# Designing a minibinder against flagellar FliJ

The helical site on the flagellar protein FliJ mixes greasy leucine, isoleucine and methionine side chains with polar and charged ones. A binder has to cover the hydrophobic surface while giving the polar groups either a partner or access to water.

Target sequence: MAGRGNLSALALINDIKQHELDMIGVELSALRAQQDDFARQRQALSDSAARESAESTSDMRVYLHAYLSSVDRQRQGLLVESDKLSAQIEVLEEKLFDTFRESKTTRTVLARAQANVDLEAQRAEYAELDDVSRAMSFQKGALF

Starting binder, 87 residues: MSRRRRARDERRRLARRFVADARREIARLERLIDDRPLSDSTKVILTAALKALRPIVKRTADRGSASDTTAAFVRDPLSQILAIIDS

Predicted structure:
Amino acid sequence: MAGRGNLSALALINDIKQHELDMIGVELSALRAQQDDFARQRQALSDSAARESAESTSDMRVYLHAYLSSVDRQRQGLLVESDKLSAQIEVLEEKLFDTFRESKTTRTVLARAQANVDLEAQRAEYAELDDVSRAMSFQKGALF
Amino acid sequence: MSRRRRARDERRRLARRFVADARREIARLERLIDDRPLSDSTKVILTAALKALRPIVKRTADRGSASDTTAAFVRDPLSQILAIIDS
């Protein structure tokens, strides 16, 4: 491989893929928070319906029935929106998993490229030490 | 015409310009890689780096906005790829 240039490009690919993972992660967190908010709203509607049912008198039962029907419609609407979020979350989870797998592949290739660069640097250092030893031996020989 | 509407329209206009500029630069660098006397392995790796930027640019286009951080994560790699081509 062409050494330092390819190492820099591989590191760059790794950084780009990590940024993509972060972007998907932020979006997933936001969608999950919105889904949790819908769940809280549905629970609040259920609590209100139970309270109004317990406090109602027989004279007001027709009004209670209309109210409970309205609550059921609102809860169903929130369920529909939650199902849409679940579909979006599923798509993003698949994309996150795929991008994560690509990132691990890039990290493995980068680790191998870095190890090769380190080995070449070590070989160059030992060659310099051998050159110094030969120069010192030549210098001593010239004196004799 | 509220101030909020004008701000949203400006952000979308800037994002569209950023996306168009990013796609143009990616295409330009792809041509440079083909034209330069680079090793086959270097061409493959640099092309892969440009390919990895395209999903980030697409997400910016779909979102209709680009934060300063996201813009830097596109512009900085493009500059680094050019520096490698010219090295």

Every structure and outcome described here is computed, not measured. Each mutant carries one or more swaps in the binder and is compared with the reference, the best design so far.

## Helix 2 and the acidic patch

What happens on changing proline 55 to arginine, in helix 2?

Prediction: The mutant ranks about the same, so Pro55 stays. Proline rests against the target's Glu20. Arginine keeps that contact and forms salt bridges with target Glu20 and Glu102, but approaches the target's positive Lys17, while binder Ala52 loses contact with target Ile16. These gains and costs may cancel.

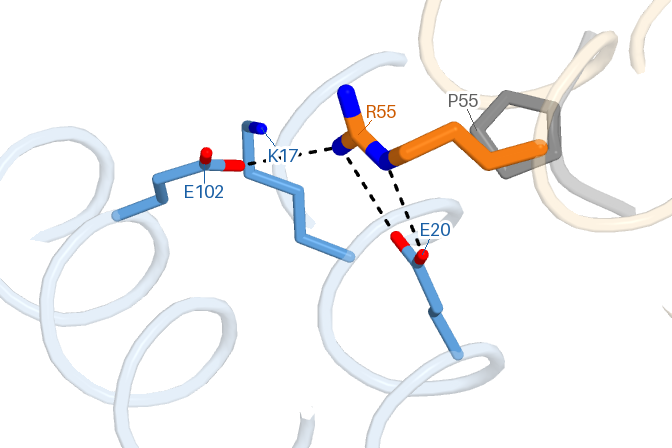
Proline 55 (gray) to arginine (orange), with target Lys17, Glu20 and Glu102 in blue. Only one of the repeated predictions is pictured each time, with dashes for its possible hydrogen bonds; only those that persist from model to model count as bonds in the text.

How does arginine 63 to leucine, farther along helix 2, fare?

Prediction: The modelled interface improves, and this mutant becomes the reference. Arginine only grazes target Met23, and leucine only grazes target Glu27. The benefit may be indirect, since binder Ile56 now packs against target Ile16 and Glu20.

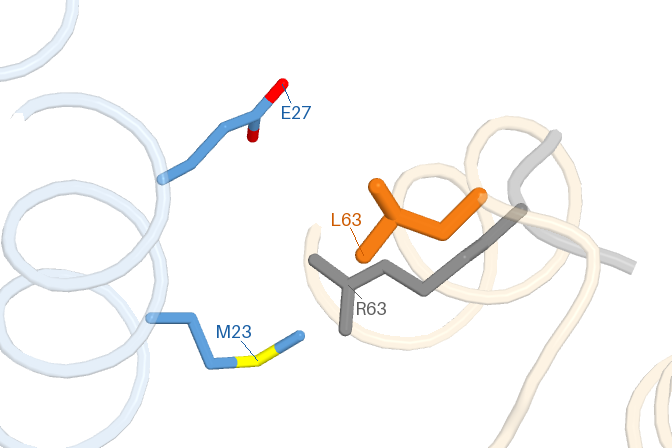
Arginine 63 to leucine, with target Met23 and Glu27.

## The hydrophobic stripe and its borders

In helix 3, what does glutamine 80 to lysine do?

Prediction: Computed binding is essentially unchanged, and the swap is not kept. Both side chains lie against target Leu12, probably using their methylene groups.

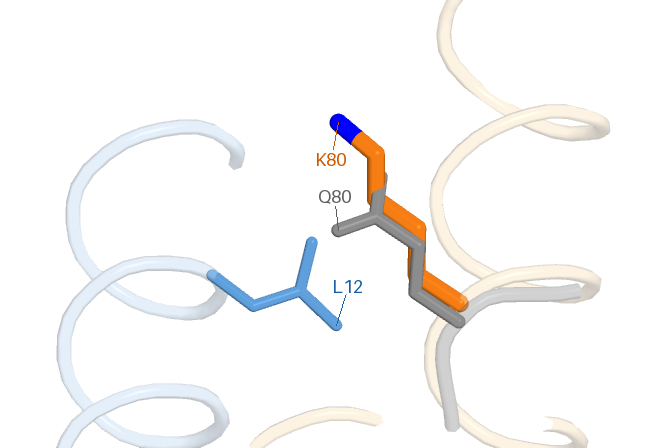
Glutamine 80 to lysine, with target Leu12.

What about proline 55 to glutamate?

Prediction: This mutant ranks lower and is dropped. Proline's packing against target Glu20 gives way to a close approach of negative charges, which probably repel.

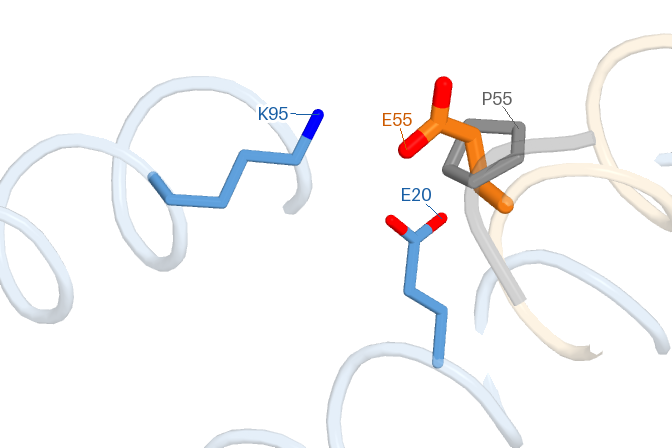
Proline 55 to glutamate, with target Glu20 and Lys95.

What follows from alanine 52 to valine, in the middle of helix 2?

Prediction: The modelled interface deteriorates sharply, so Ala52 stays. Its methyl group sits against target Ile16, whereas the valine mutant cannot be placed reliably on the target. A branched side chain may be too bulky here.

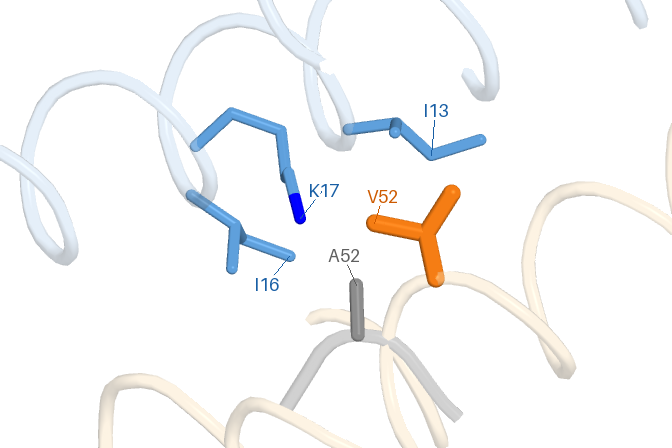
Alanine 52 to valine, with target Ile13, Ile16 and Lys17.

What if alanine 49 to tyrosine, alanine 52 to glycine and glutamine 80 to asparagine come together?

Prediction: Computed binding goes down steeply, and none is kept. The original residues contact target Ile13, Ile16 and Leu12, respectively, but the mutant's placement is uncertain. Tyrosine could crowd the interface, glycine loosen the helix, or asparagine fall short. Their effects cannot be separated.

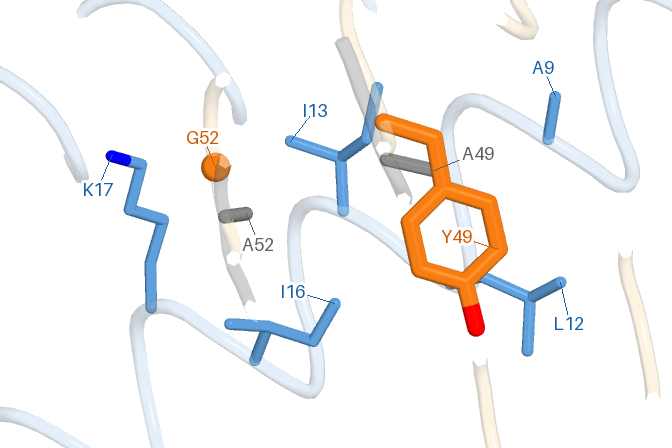
Alanine 49 to tyrosine and alanine 52 to glycine, with target Ala9, Leu12, Ile13, Ile16 and Lys17.

How does the combination of alanine 66 to valine, glutamine 80 to lysine and isoleucine 81 to valine compare?

Prediction: It ranks lower, and the reference stands. Before and after, binder position 66, in a loop, has no lasting target contact, while position 80 packs against target Leu12 and position 81 brushes it. Lysine alone is neutral, which casts suspicion on the valines or the combination, but the contacts offer no explanation.

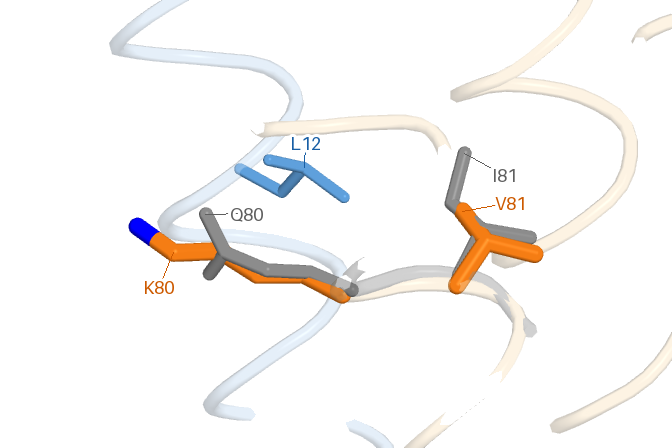
Glutamine 80 to lysine and isoleucine 81 to valine, with target Leu12.

What is the effect of glutamine 80 to glutamate?

Prediction: The ranking hardly moves, and Gln80 remains. Glutamate still rests on target Leu12, and binder Phe73 gains contact with target Asp15. With lysine also tolerated, charge seems to matter little here.

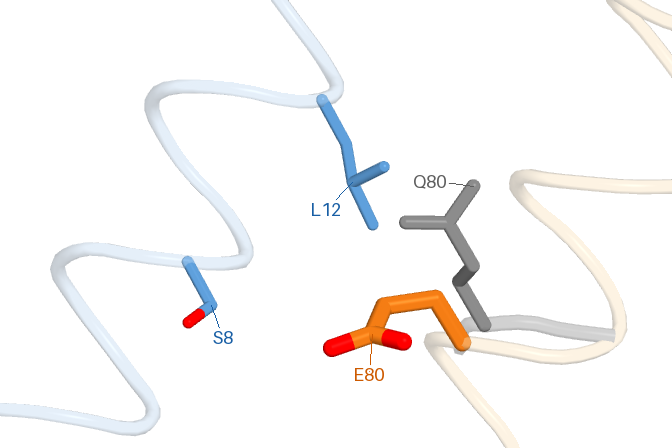
Glutamine 80 to glutamate, with target Ser8 and Leu12.

## The N-terminal turns of helix 2

What does isoleucine 45 to methionine do?

Prediction: Computed binding goes down, and the swap is discarded. Isoleucine covers target Asn6, Ala9 and Leu10, while methionine misses Asn6. Binder Ala49, Ile56 and Ile84 also lose their respective contacts with target Ile13, Ile16 and Ala9, suggesting that the longer, flexible chain shifts the fit.

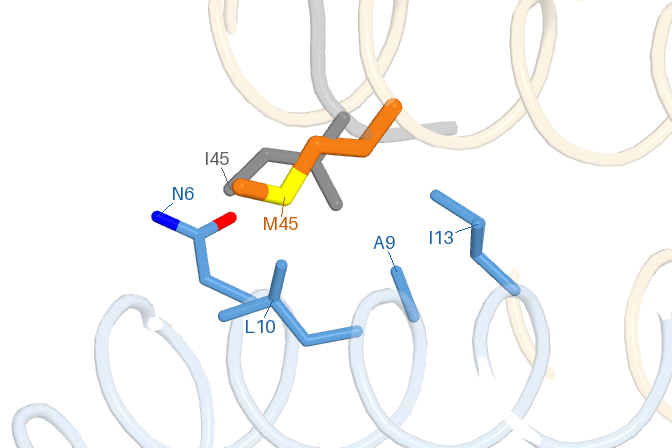
Isoleucine 45 to methionine, with target Asn6, Ala9, Leu10 and Ile13.

One turn earlier, how does threonine 42 to valine fare?

Prediction: The mutant ranks far lower, so Thr42 stays. Threonine hydrogen-bonds to target Asn6, and with valine no dependable bound arrangement emerges. Valine has a similar shape but no hydroxyl, so the missing hydrogen bond is a likely cause.

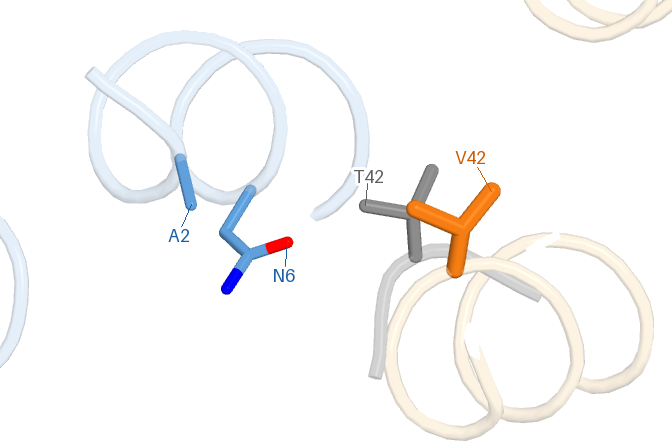
Threonine 42 to valine, with target Ala2 and Asn6.

What comes of alanine 48 to methionine?

Prediction: Computed binding holds about level, and Ala48 remains. Methionine turns a glancing contact with target Ile13 into fuller packing, but binder Ile56 loses contact with target Glu20, perhaps offsetting the gain.

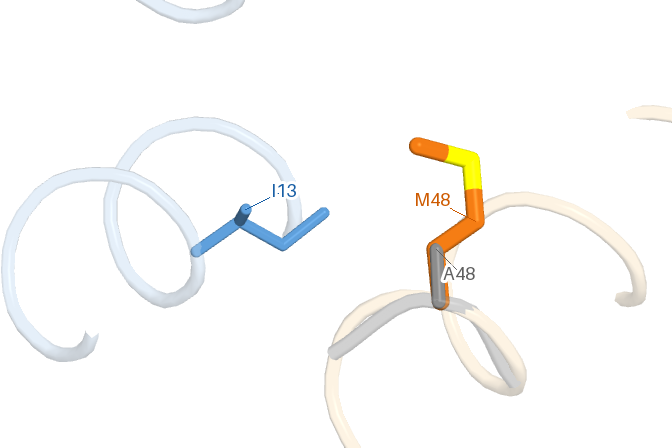
Alanine 48 to methionine, with target Ile13.

And isoleucine 45 to leucine?

Prediction: This mutant ranks higher, and Leu45 joins Leu63 in the reference. Leucine covers target Asn6, Ala9 and Leu10 as isoleucine does, and binder Ala49 loses its packing against target Ile13, so the contacts do not explain the gain. Leucine may suit the helix better than isoleucine while being more compact than methionine.

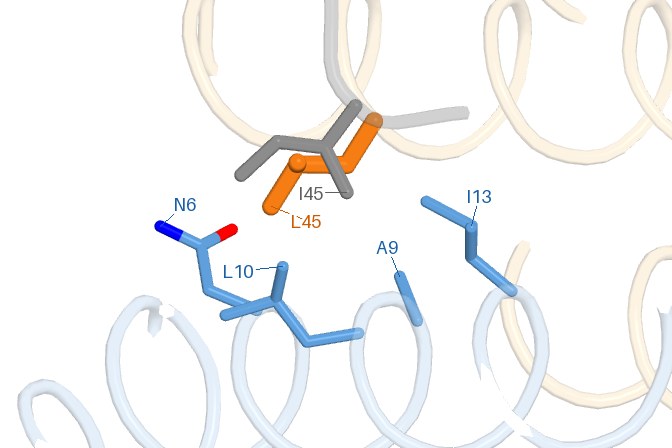
Isoleucine 45 to leucine, with target Asn6, Ala9, Leu10 and Ile13.

What happens with alanine 49 to threonine?

Prediction: The modelled interface deteriorates greatly, and Ala49 is retained. Alanine skims target Ile13 and Ile16. Threonine presses against target Leu12 and Ile13, while binder Ile81 loses contact with that leucine. The added bulk may wedge the surfaces apart.

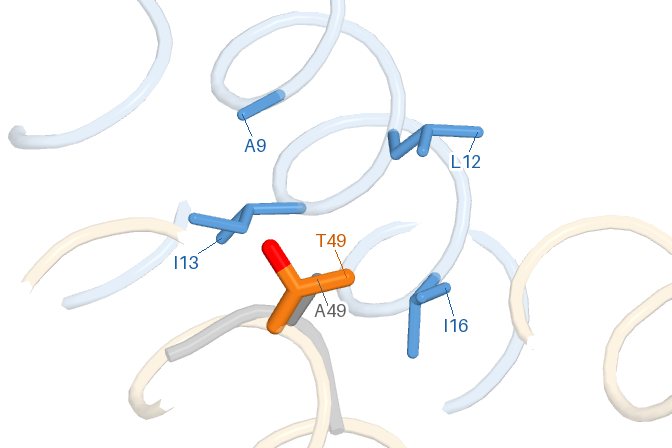
Alanine 49 to threonine, with target Ala9, Leu12, Ile13 and Ile16.

## Helix 3 and the C-terminal turns of helix 2

How does arginine 59 to glutamine, in helix 2, compare?

Prediction: Computed binding goes down by a wide margin, so Arg59 stays. Arginine forms a salt bridge with target Glu27. Glutamine hydrogen-bonds to that glutamate and to the backbone of target Met23, against which it also packs. These neutral contacts apparently cannot replace the charge pair.

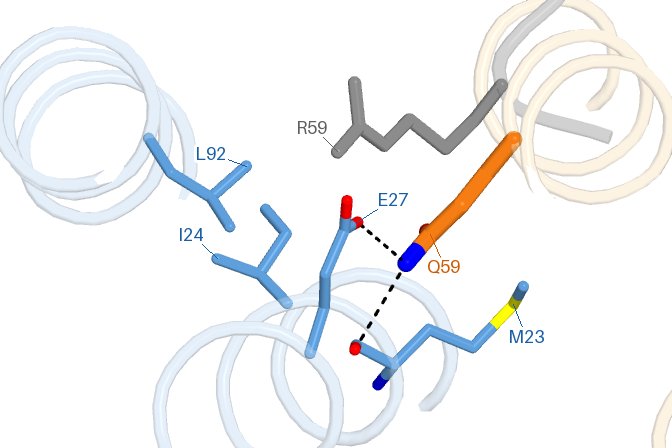
Arginine 59 to glutamine, with target Met23, Ile24, Glu27 and Leu92.

What does glutamine 80 to threonine bring?

Prediction: The mutant ranks lower and is set aside. Both residues contact target Leu12, so the contacts give no reason. Short, beta-branched threonine may suit this helical position less than the longer glutamine, lysine and glutamate.

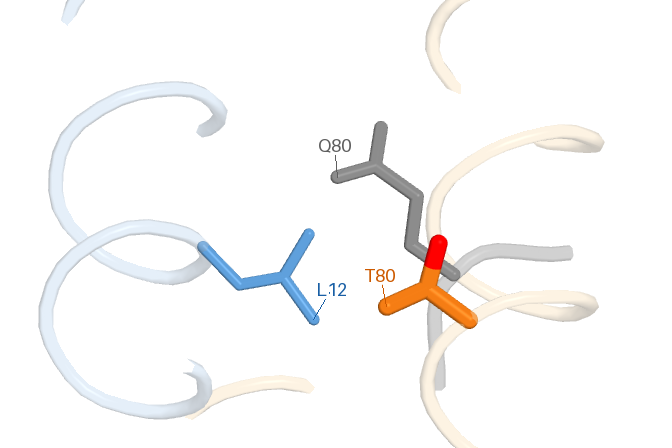
Glutamine 80 to threonine, with target Leu12.

What results from combining leucine 63 to alanine, threonine 69 to arginine and proline 77 to alanine?

Prediction: The modelled interface improves, and all three swaps are kept. Binder Leu63 rests on target Glu27 in the reference, a contact that alanine gives up. In helix 3, Thr69 has no steady partner, whereas Arg69 lies against target His19 and forms a salt bridge with target Asp22. Binder Pro77 touches target Leu12 and Ile16, and alanine keeps only the latter.

Elsewhere, binder Leu45 reaches target Ile13, binder Arg59 meets target Ile24, and binder Thr70 hydrogen-bonds to target His19. The new salt bridge may help, as may removing a proline from a helix, but no single swap can be credited.

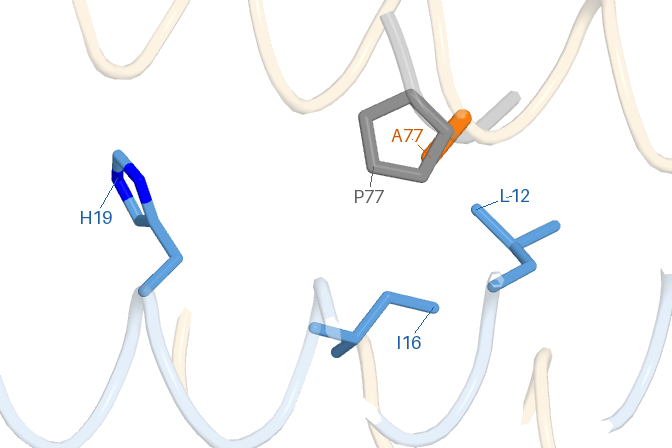
Proline 77 to alanine, with target Leu12, Ile16 and His19.

## The whole interface

The best design carries isoleucine 45 to leucine, arginine 63 to alanine, threonine 69 to arginine and proline 77 to alanine. It ranks far higher than the start, and its interface is predicted with confidence.

Final sequence: MSRRRRARDERRRLARRFVADARREIARLERLIDDRPLSDSTKVLLTAALKALRPIVKRTADAGSASDRTAAFVRDALSQILAIIDS

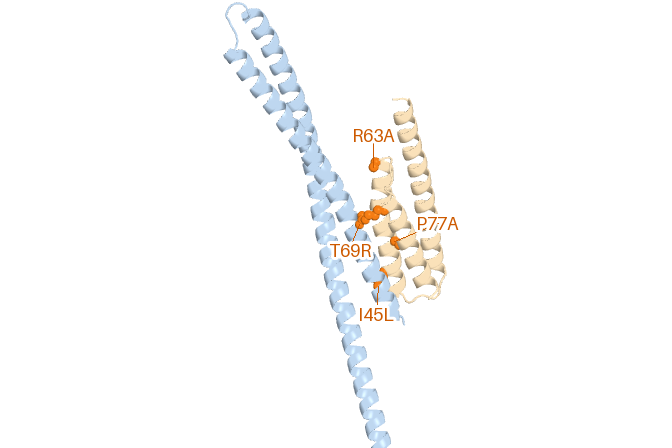
The final complex, with the target pale blue, the binder pale orange and side chains that differ from the start as orange spheres.

The predictions favor a hydrophobic binder face with polar anchors at both ends. Binder Leu45, Leu53, Ile56, Phe73, Ala77, Ile81 and Ile84 cover the target's stripe from Ala9 to Met23. At one end, the hydroxyl-bearing Ser41 and Thr42 of the binder hydrogen-bond to target Asn6. At the other, binder Arg59 and Arg69 pair with target Glu27 and Asp22.

Within the binder, the predictions favor leucine over isoleucine or methionine at 45, small alanines at 49 and 52, and a long polar side chain, charged or not, at 80. They disfavor beta-branched residues at 49, 52 and 80, a negative charge at 55, and loss of the hydroxyl at 42 or the positive charge at 59.